# An antibody against the helical face of an Rrf2 regulator

A histidine stood out from one helix of the target, an Rrf2 family transcriptional regulator from Saprospirales, and the heavy chain of an antibody Fv gathered around it. All structures and binding effects described here came from computation, not measurement.

Target: MFSKSCKYAIRAVLYLSIHSGEDKMIGVDVISDELDVPKHFLAKLLQQLSRARLISSMKGRSGGFFLSEKDLESNLLLVIEAIDGPGTFTDCVLGLKTCSDKNPCPYHFKITDFRSKFYAQLKEETVGEISTRIKEKNFKLKNIPL

Starting binder: VH: QVQLQESGPGLVKPSETLSLTCTVSGGSISNSNLTWGWIRQPPGKGLEWIGSIDYKGRTLYNPSLKSRVTISVDTSKNQFSLKMNSMTAADTAVYYCARHLMVEEKDDINQFIPYFDYWGQGTLVTVSS VL: QSALTQPPSVSGAPGQRVAISCTGSSASIGPDNDVHWYQQLPRTAPKLLIYGNSKRASGVPDRFSGSQSGTSASLVITGLQPEDEADYFCQSFDFSLSGEVFGTGTKVTVL

Modelled complex:
Amino acid sequence: MFSKSCKYAIRAVLYLSIHSGEDKMIGVDVISDELDVPKHFLAKLLQQLSRARLISSMKGRSGGFFLSEKDLESNLLLVIEAIDGPGTFTDCVLGLKTCSDKNPCPYHFKITDFRSKFYAQLKEETVGEISTRIKEKNFKLKNIPL
Amino acid sequence: QVQLQESGPGLVKPSETLSLTCTVSGGSISNSNLTWGWIRQPPGKGLEWIGSIDYKGRTLYNPSLKSRVTISVDTSKNQFSLKMNSMTAADTAVYYCARHLMVEEKDDINQFIPYFDYWGQGTLVTVSS
Amino acid sequence: QSALTQPPSVSGAPGQRVAISCTGSSASIGPDNDVHWYQQLPRTAPKLLIYGNSKRASGVPDRFSGSQSGTSASLVITGLQPEDEADYFCQSFDFSLSGEVFGTGTKVTVL
């Protein structure tokens, strides 16, 4: 469903939601170490997220990446669309270019309902709310095979 | 000056494993702003990135080659290495190692520009019986 | 396909201008995917020419310039010299492949 880039982007955003703020910025080296992700790959993802205004950054010696209070009000749907594009929840699951309501693949109608519900859940829950749930439940963000 | 030198066999039999080493001199492989890459070029053809590794051993591979490639690093010898299994005639190429430098933009520490700034001279690997 | 697309060859007389295109996708060329250019003289390793779309590497003459717009990039050589006869490759990071990609390569011939 999600690309390798998108999965790491989500993990980076959630890591920052837990460990960063306007008074605690985190450098790419720290994020790379914590997520066990090659630094050059992570740096490209952080640049793209920053351009999309989904994370914040500060220049200078004390600088780095963080989530502002405004960033915490965003959602993972925006992260997914910034990395994988808007078609993630509308494209044919079999990759058929002609797949539509008028010309459905075998799974078109079965998948549309699930994707719509998942889309709604991703859109409604904020990054801040997910961060709180991660802390309360000790969910894992590390050692996901890619 | 930083120099990279490939070493290893120039001839590999079909189905065998290629093993190459890149020795870095004039600079340390243990630098958080550097990754180390392998790139190949079949005779008369273009460049293909194989994969890269950082000094902590974290790797990124070309998806088309990932199933048969392993890149490793030995910081104590200032070297990194390539193993490629199941070699075929299509794998005949010049193999380069290269330094992948990431610089920050002036006045913006969160703008990163990674590029291959130093290359080894390359080593021809022929796959033939 | 997954590579950046370049014309196979371009040619010009000494002193003329030639341009090399590099065409990608939204995943490979754009605001977050800088394009780099390498020159490969005959029987030598590639050498960095342009990085970050338009920045010249140390020692590169200012007759070489680069630019990027949309999902395409361009390398321009003005005042073409005989020693510019080489292969030229663009390169970027492709988010959809999560890896580095090179262009198909362009041979520049000086007539």

That histidine was target H40. Binder residues are labelled heavy or light and numbered sequentially along each chain, not by an antibody scheme. Each step edited the incumbent, the best design so far.

## The two CDR3 loops

Step 1 changed F to Y at light position 93. With this edit, the binder was predicted to grip the target far worse. The phenylalanine had rested against target F41 and K44, whereas the variant could not be placed reliably. Perhaps the site had no room or partner for the added hydroxyl.

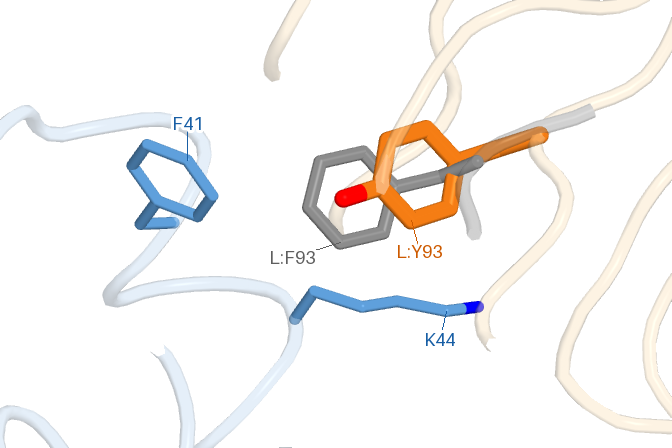
F to Y at light position 93 beside target F41 and K44, with the old side chain gray, the new one orange and target residues blue. Here and below, any dashes link polar atoms that lie close in one sampled model; a bond that most other predictions lack is treated as absent in the text.

Step 2 combined L to Y at heavy position 101, N to R at heavy 110 and S to R at light 98. On this prediction, binding would be far weaker. Heavy L101 had grazed target H40, heavy N110 had lain against target S57, G64 and F65, and light S98 had hydrogen-bonded to target S5. No dependable complex emerged. Arginine near target K4 might have been repelled, but no edit was isolated.

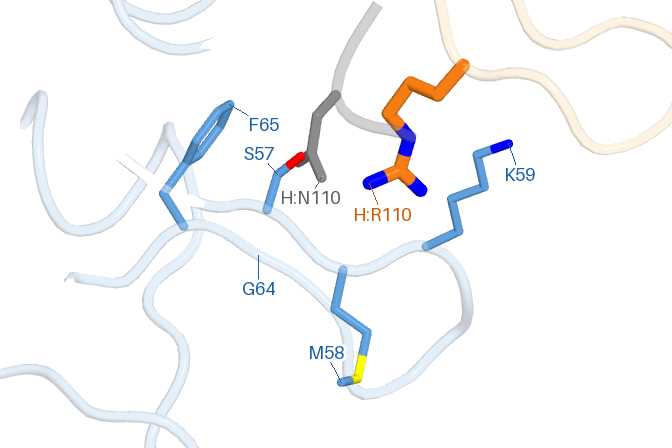
N to R at heavy position 110, overlaid on the earlier pose, near target S57, K59 and F65.

Step 3, N to L at heavy position 110, rendered the binder more potent in predicted binding and gave a new incumbent. Leucine gave up a hydrogen bond to the target M58 backbone but stayed against target S57, G64 and F65, suggesting that this patch suited a nonpolar group. Among other shifts, heavy I109 reached target R51, while heavy D108 eased away from target K59.

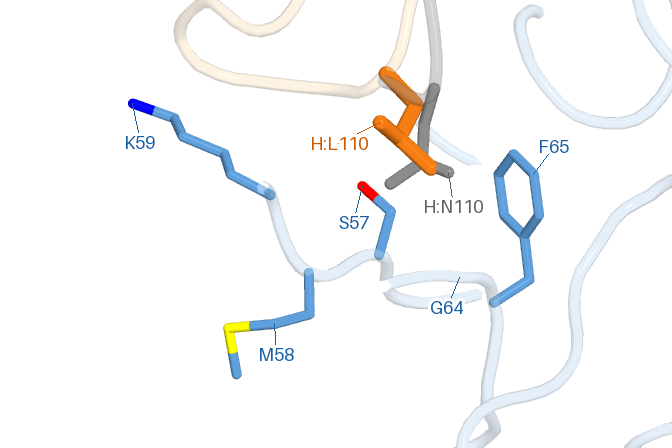
N to L at heavy position 110, with target S57, M58, G64 and F65.

Step 4 changed T to V at heavy position 59, F to P at light 93 and S to W at light 98. Our calculations indicated that the set was roughly neutral toward complex formation, so it was dropped. Tryptophan lost the hydrogen bond to target S5 but spread over target K4, S5, Y8, F41 and L45. Proline kept target F41 and released K44, while heavy 59 remained peripheral. Gains and losses may have cancelled.

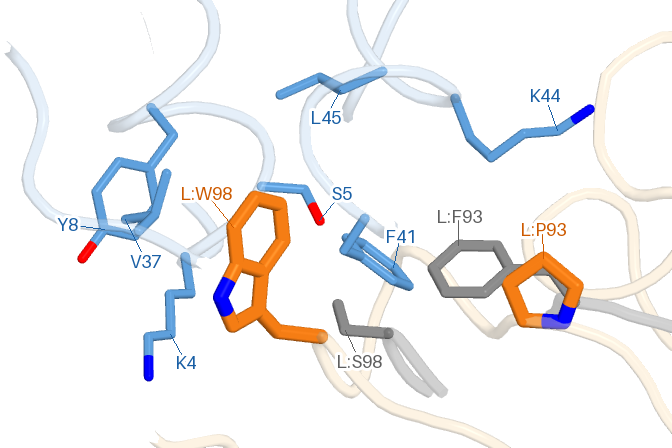
S to W at light position 98 and F to P at light 93, with target S5, Y8, F41 and K44.

## Heavy-chain contacts along the histidine's helix

The step 5 variant, P to S at heavy position 114, was expected to bind more weakly than the incumbent. Proline had pressed against target K44, which serine hardly reached, and heavy M102 lost target A43. The ring's carbons probably suited the lysine's hydrocarbon stem better than a small polar group did.

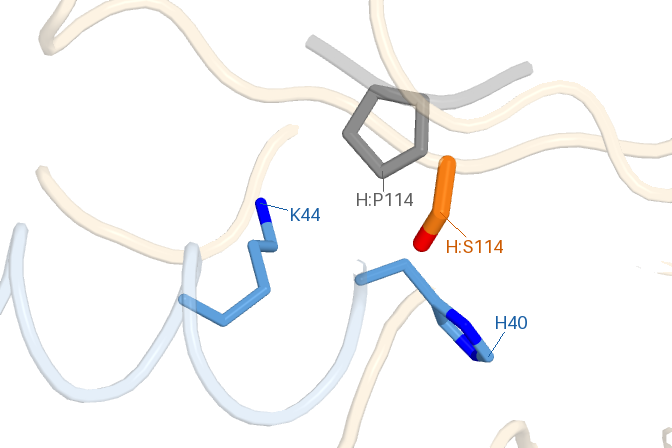
P to S at heavy position 114, beside target H40 and K44.

With step 6, S to T at heavy position 32, the modelled grip was about the same, and the incumbent stayed. A backbone hydrogen bond to target K39 gave way to glancing contact with target D29 and K39, so that bond apparently mattered little.

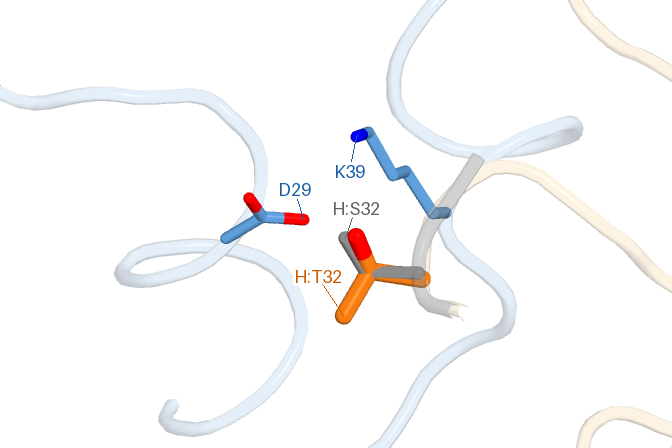
S to T at heavy position 32, near target D29 and K39.

Step 7 changed P to G at heavy position 114, which on this prediction would make binding far weaker. No trustworthy pose was found. Glycine offered no side chain to cover target K44 and may also have loosened the loop.

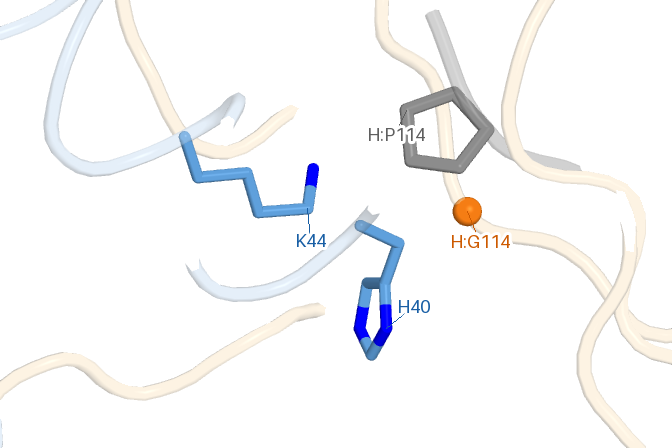
P to G at heavy position 114, beside target H40 and K44.

Step 8 made three heavy edits: T to N at position 35, D to W at 108 and L to A at 110. Together they rendered the binder far less potent in computed binding. The old residues had touched target H40, the edge of K59 and the F65 patch, respectively. With the variant's placement uncertain, contacts could not identify the cause.

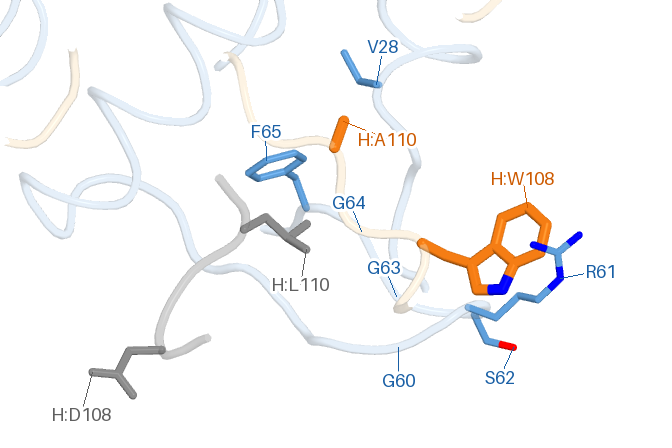
L to A at heavy position 110 and D to W at heavy 108, overlaid on the earlier pose, with target V28 and G60 through F65.

Step 9 changed H to Q at heavy position 100. Our calculations indicated that this favored complex formation, and the variant became the incumbent. The histidine had leaned on target H40, which glutamine only brushed, so the contacts did not explain the gain.

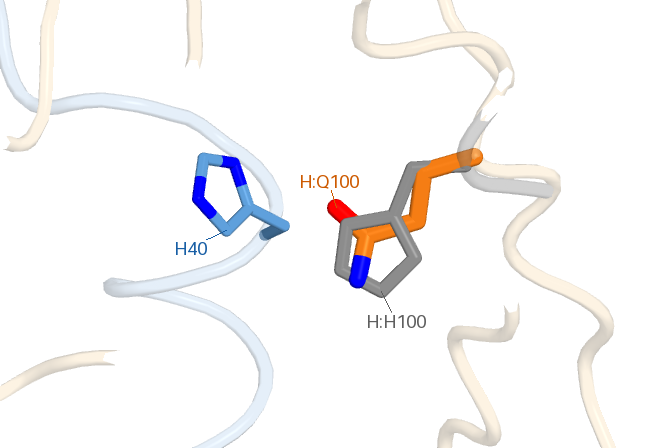
H to Q at heavy position 100, next to target H40.

## The strand patch and the rim near target R51

Step 10 combined R to E at heavy position 58, L to R at heavy 110 and D to E at light 32. The variant was expected to bind far more weakly than the incumbent, and no credible complex was obtained. Heavy R58 had formed a salt bridge with target D33, as had light D32 with target R51. Reversing the first charge, lengthening the second side chain or placing a charge by target F65 could each have hurt.

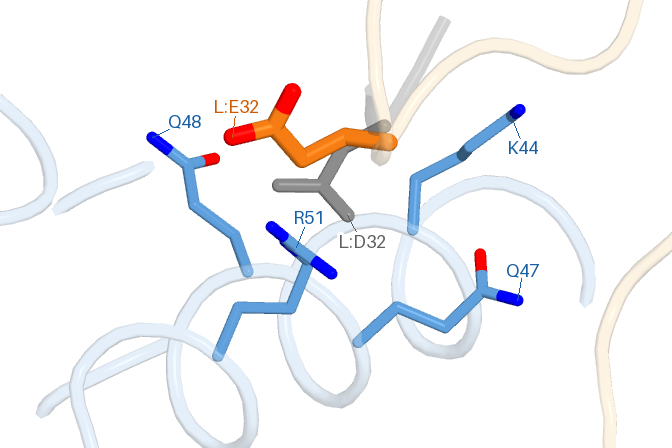
D to E at light position 32, with target K44, Q47, Q48 and R51.

With step 11, L to P at heavy position 110 and P to I at heavy 114, the binder was predicted to grip better, and both edits were kept. Heavy P110 retained target S57 and F65 and added S50, while heavy I114 covered target H40 as well as K44. Broader packing plausibly helped, though neither edit was tested alone.

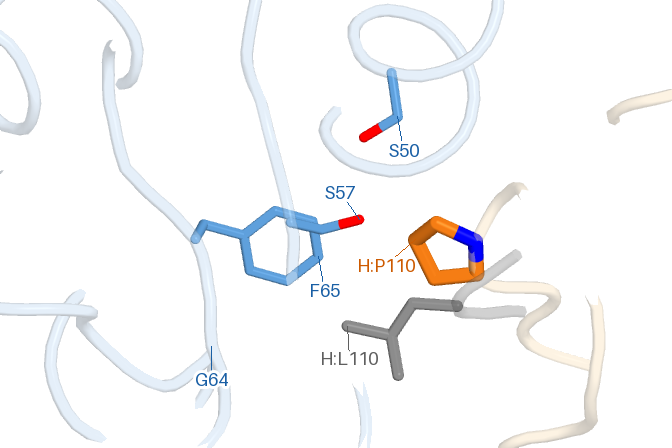
L to P at heavy position 110, with target S50, S57, G64 and F65.

Step 12 changed D to N at heavy position 107, I to V at heavy 114 and D to L at light 32. On this prediction, binding would be little different, so the incumbent stood. Heavy 107 still skimmed target K59, and valine preserved the contacts with target H40 and K44. Leucine lost the salt bridge to target R51 but still lay against it, hinting that this charge pair was dispensable here.

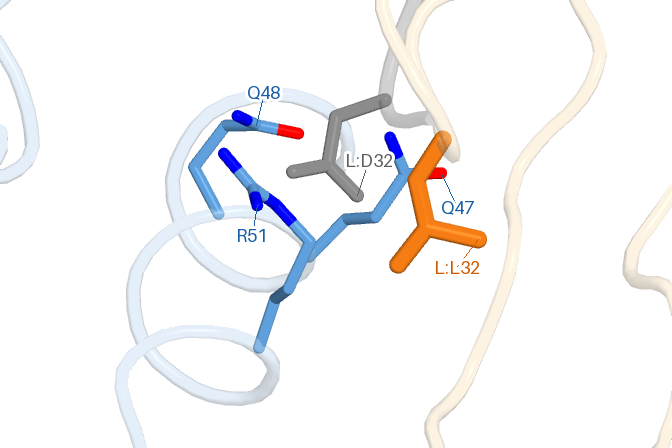
D to L at light position 32, with target Q47, Q48 and R51.

## The CDR1 loops and their neighbors

Step 13 changed T to S at heavy position 35, Q to H at heavy 111 and P to A at light 31. The set rendered the binder more potent in modelled binding and was carried forward. Serine kept the hydrogen bond to target H40, while the other two positions lost theirs to target Q47. Nearby, light N33 gained a hydrogen bond to target K44, and light D32 traded those to target K44 and Q47 for one to R51. This rearrangement may have helped, but no single edit could be credited.

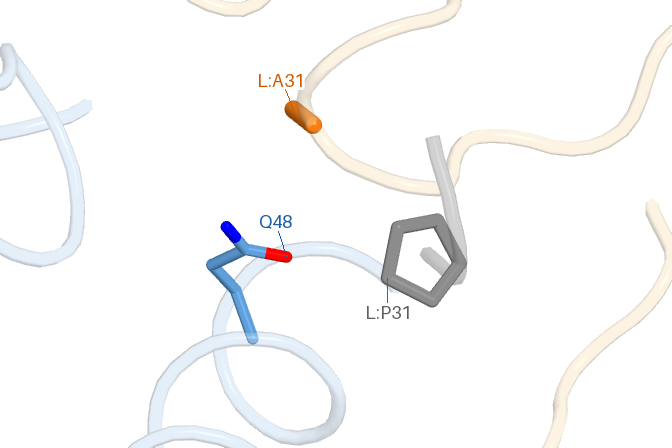
P to A at light position 31 near target Q48, with the old binder overlaid on the new pose.

Step 14 changed S to K at heavy position 35 and L to D at heavy 101. Our calculations indicated that the pair strongly disfavored complex formation, and it was discarded. Lysine touched target H40 without serine's hydrogen bond, aspartate remained at its fringe, and heavy Q100 lost its contact there. Charged groups may have been poorly accommodated around this histidine.

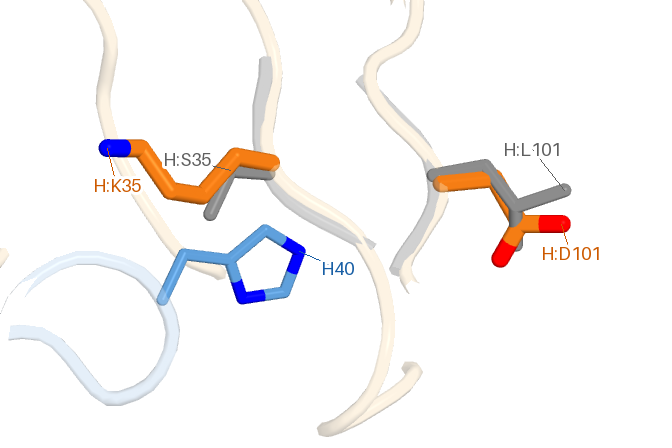
S to K at heavy position 35 and L to D at heavy 101, around target H40.

## The whole interface

The best design came from step 13 and was predicted to bind far better than the start. It carried heavy S35, Q100, P110, H111 and I114, plus light A31.

Final binder: VH: QVQLQESGPGLVKPSETLSLTCTVSGGSISNSNLSWGWIRQPPGKGLEWIGSIDYKGRTLYNPSLKSRVTISVDTSKNQFSLKMNSMTAADTAVYYCARQLMVEEKDDIPHFIIYFDYWGQGTLVTVSS VL: QSALTQPPSVSGAPGQRVAISCTGSSASIGADNDVHWYQQLPRTAPKLLIYGNSKRASGVPDRFSGSQSGTSASLVITGLQPEDEADYFCQSFDFSLSGEVFGTGTKVTVL

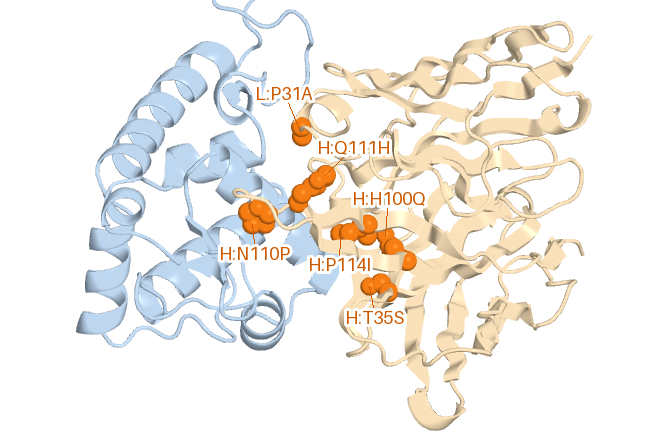
The final complex, with the target pale blue, the binder pale orange and side chains that differ from the start as orange spheres.

The predictions favored a small hydroxyl side chain at heavy 35 and glutamine at heavy 100 around target H40. They also favored nonpolar packing: leucine or proline at heavy 110 against target S57 and F65, and a residue such as isoleucine at heavy 114 across target H40 and K44. Heavy M102 and F112 and light F93 and F95 covered the helical face, while heavy R58 and light D32 paired with target D33 and R51, though most of these were never tested singly.

The clearest things to avoid were tyrosine at light 93 and serine or glycine at heavy 114. New charges near target H40, arginine at heavy 110 and charge reversal at heavy 58 also fared poorly in the predictions, but were tried only alongside other edits.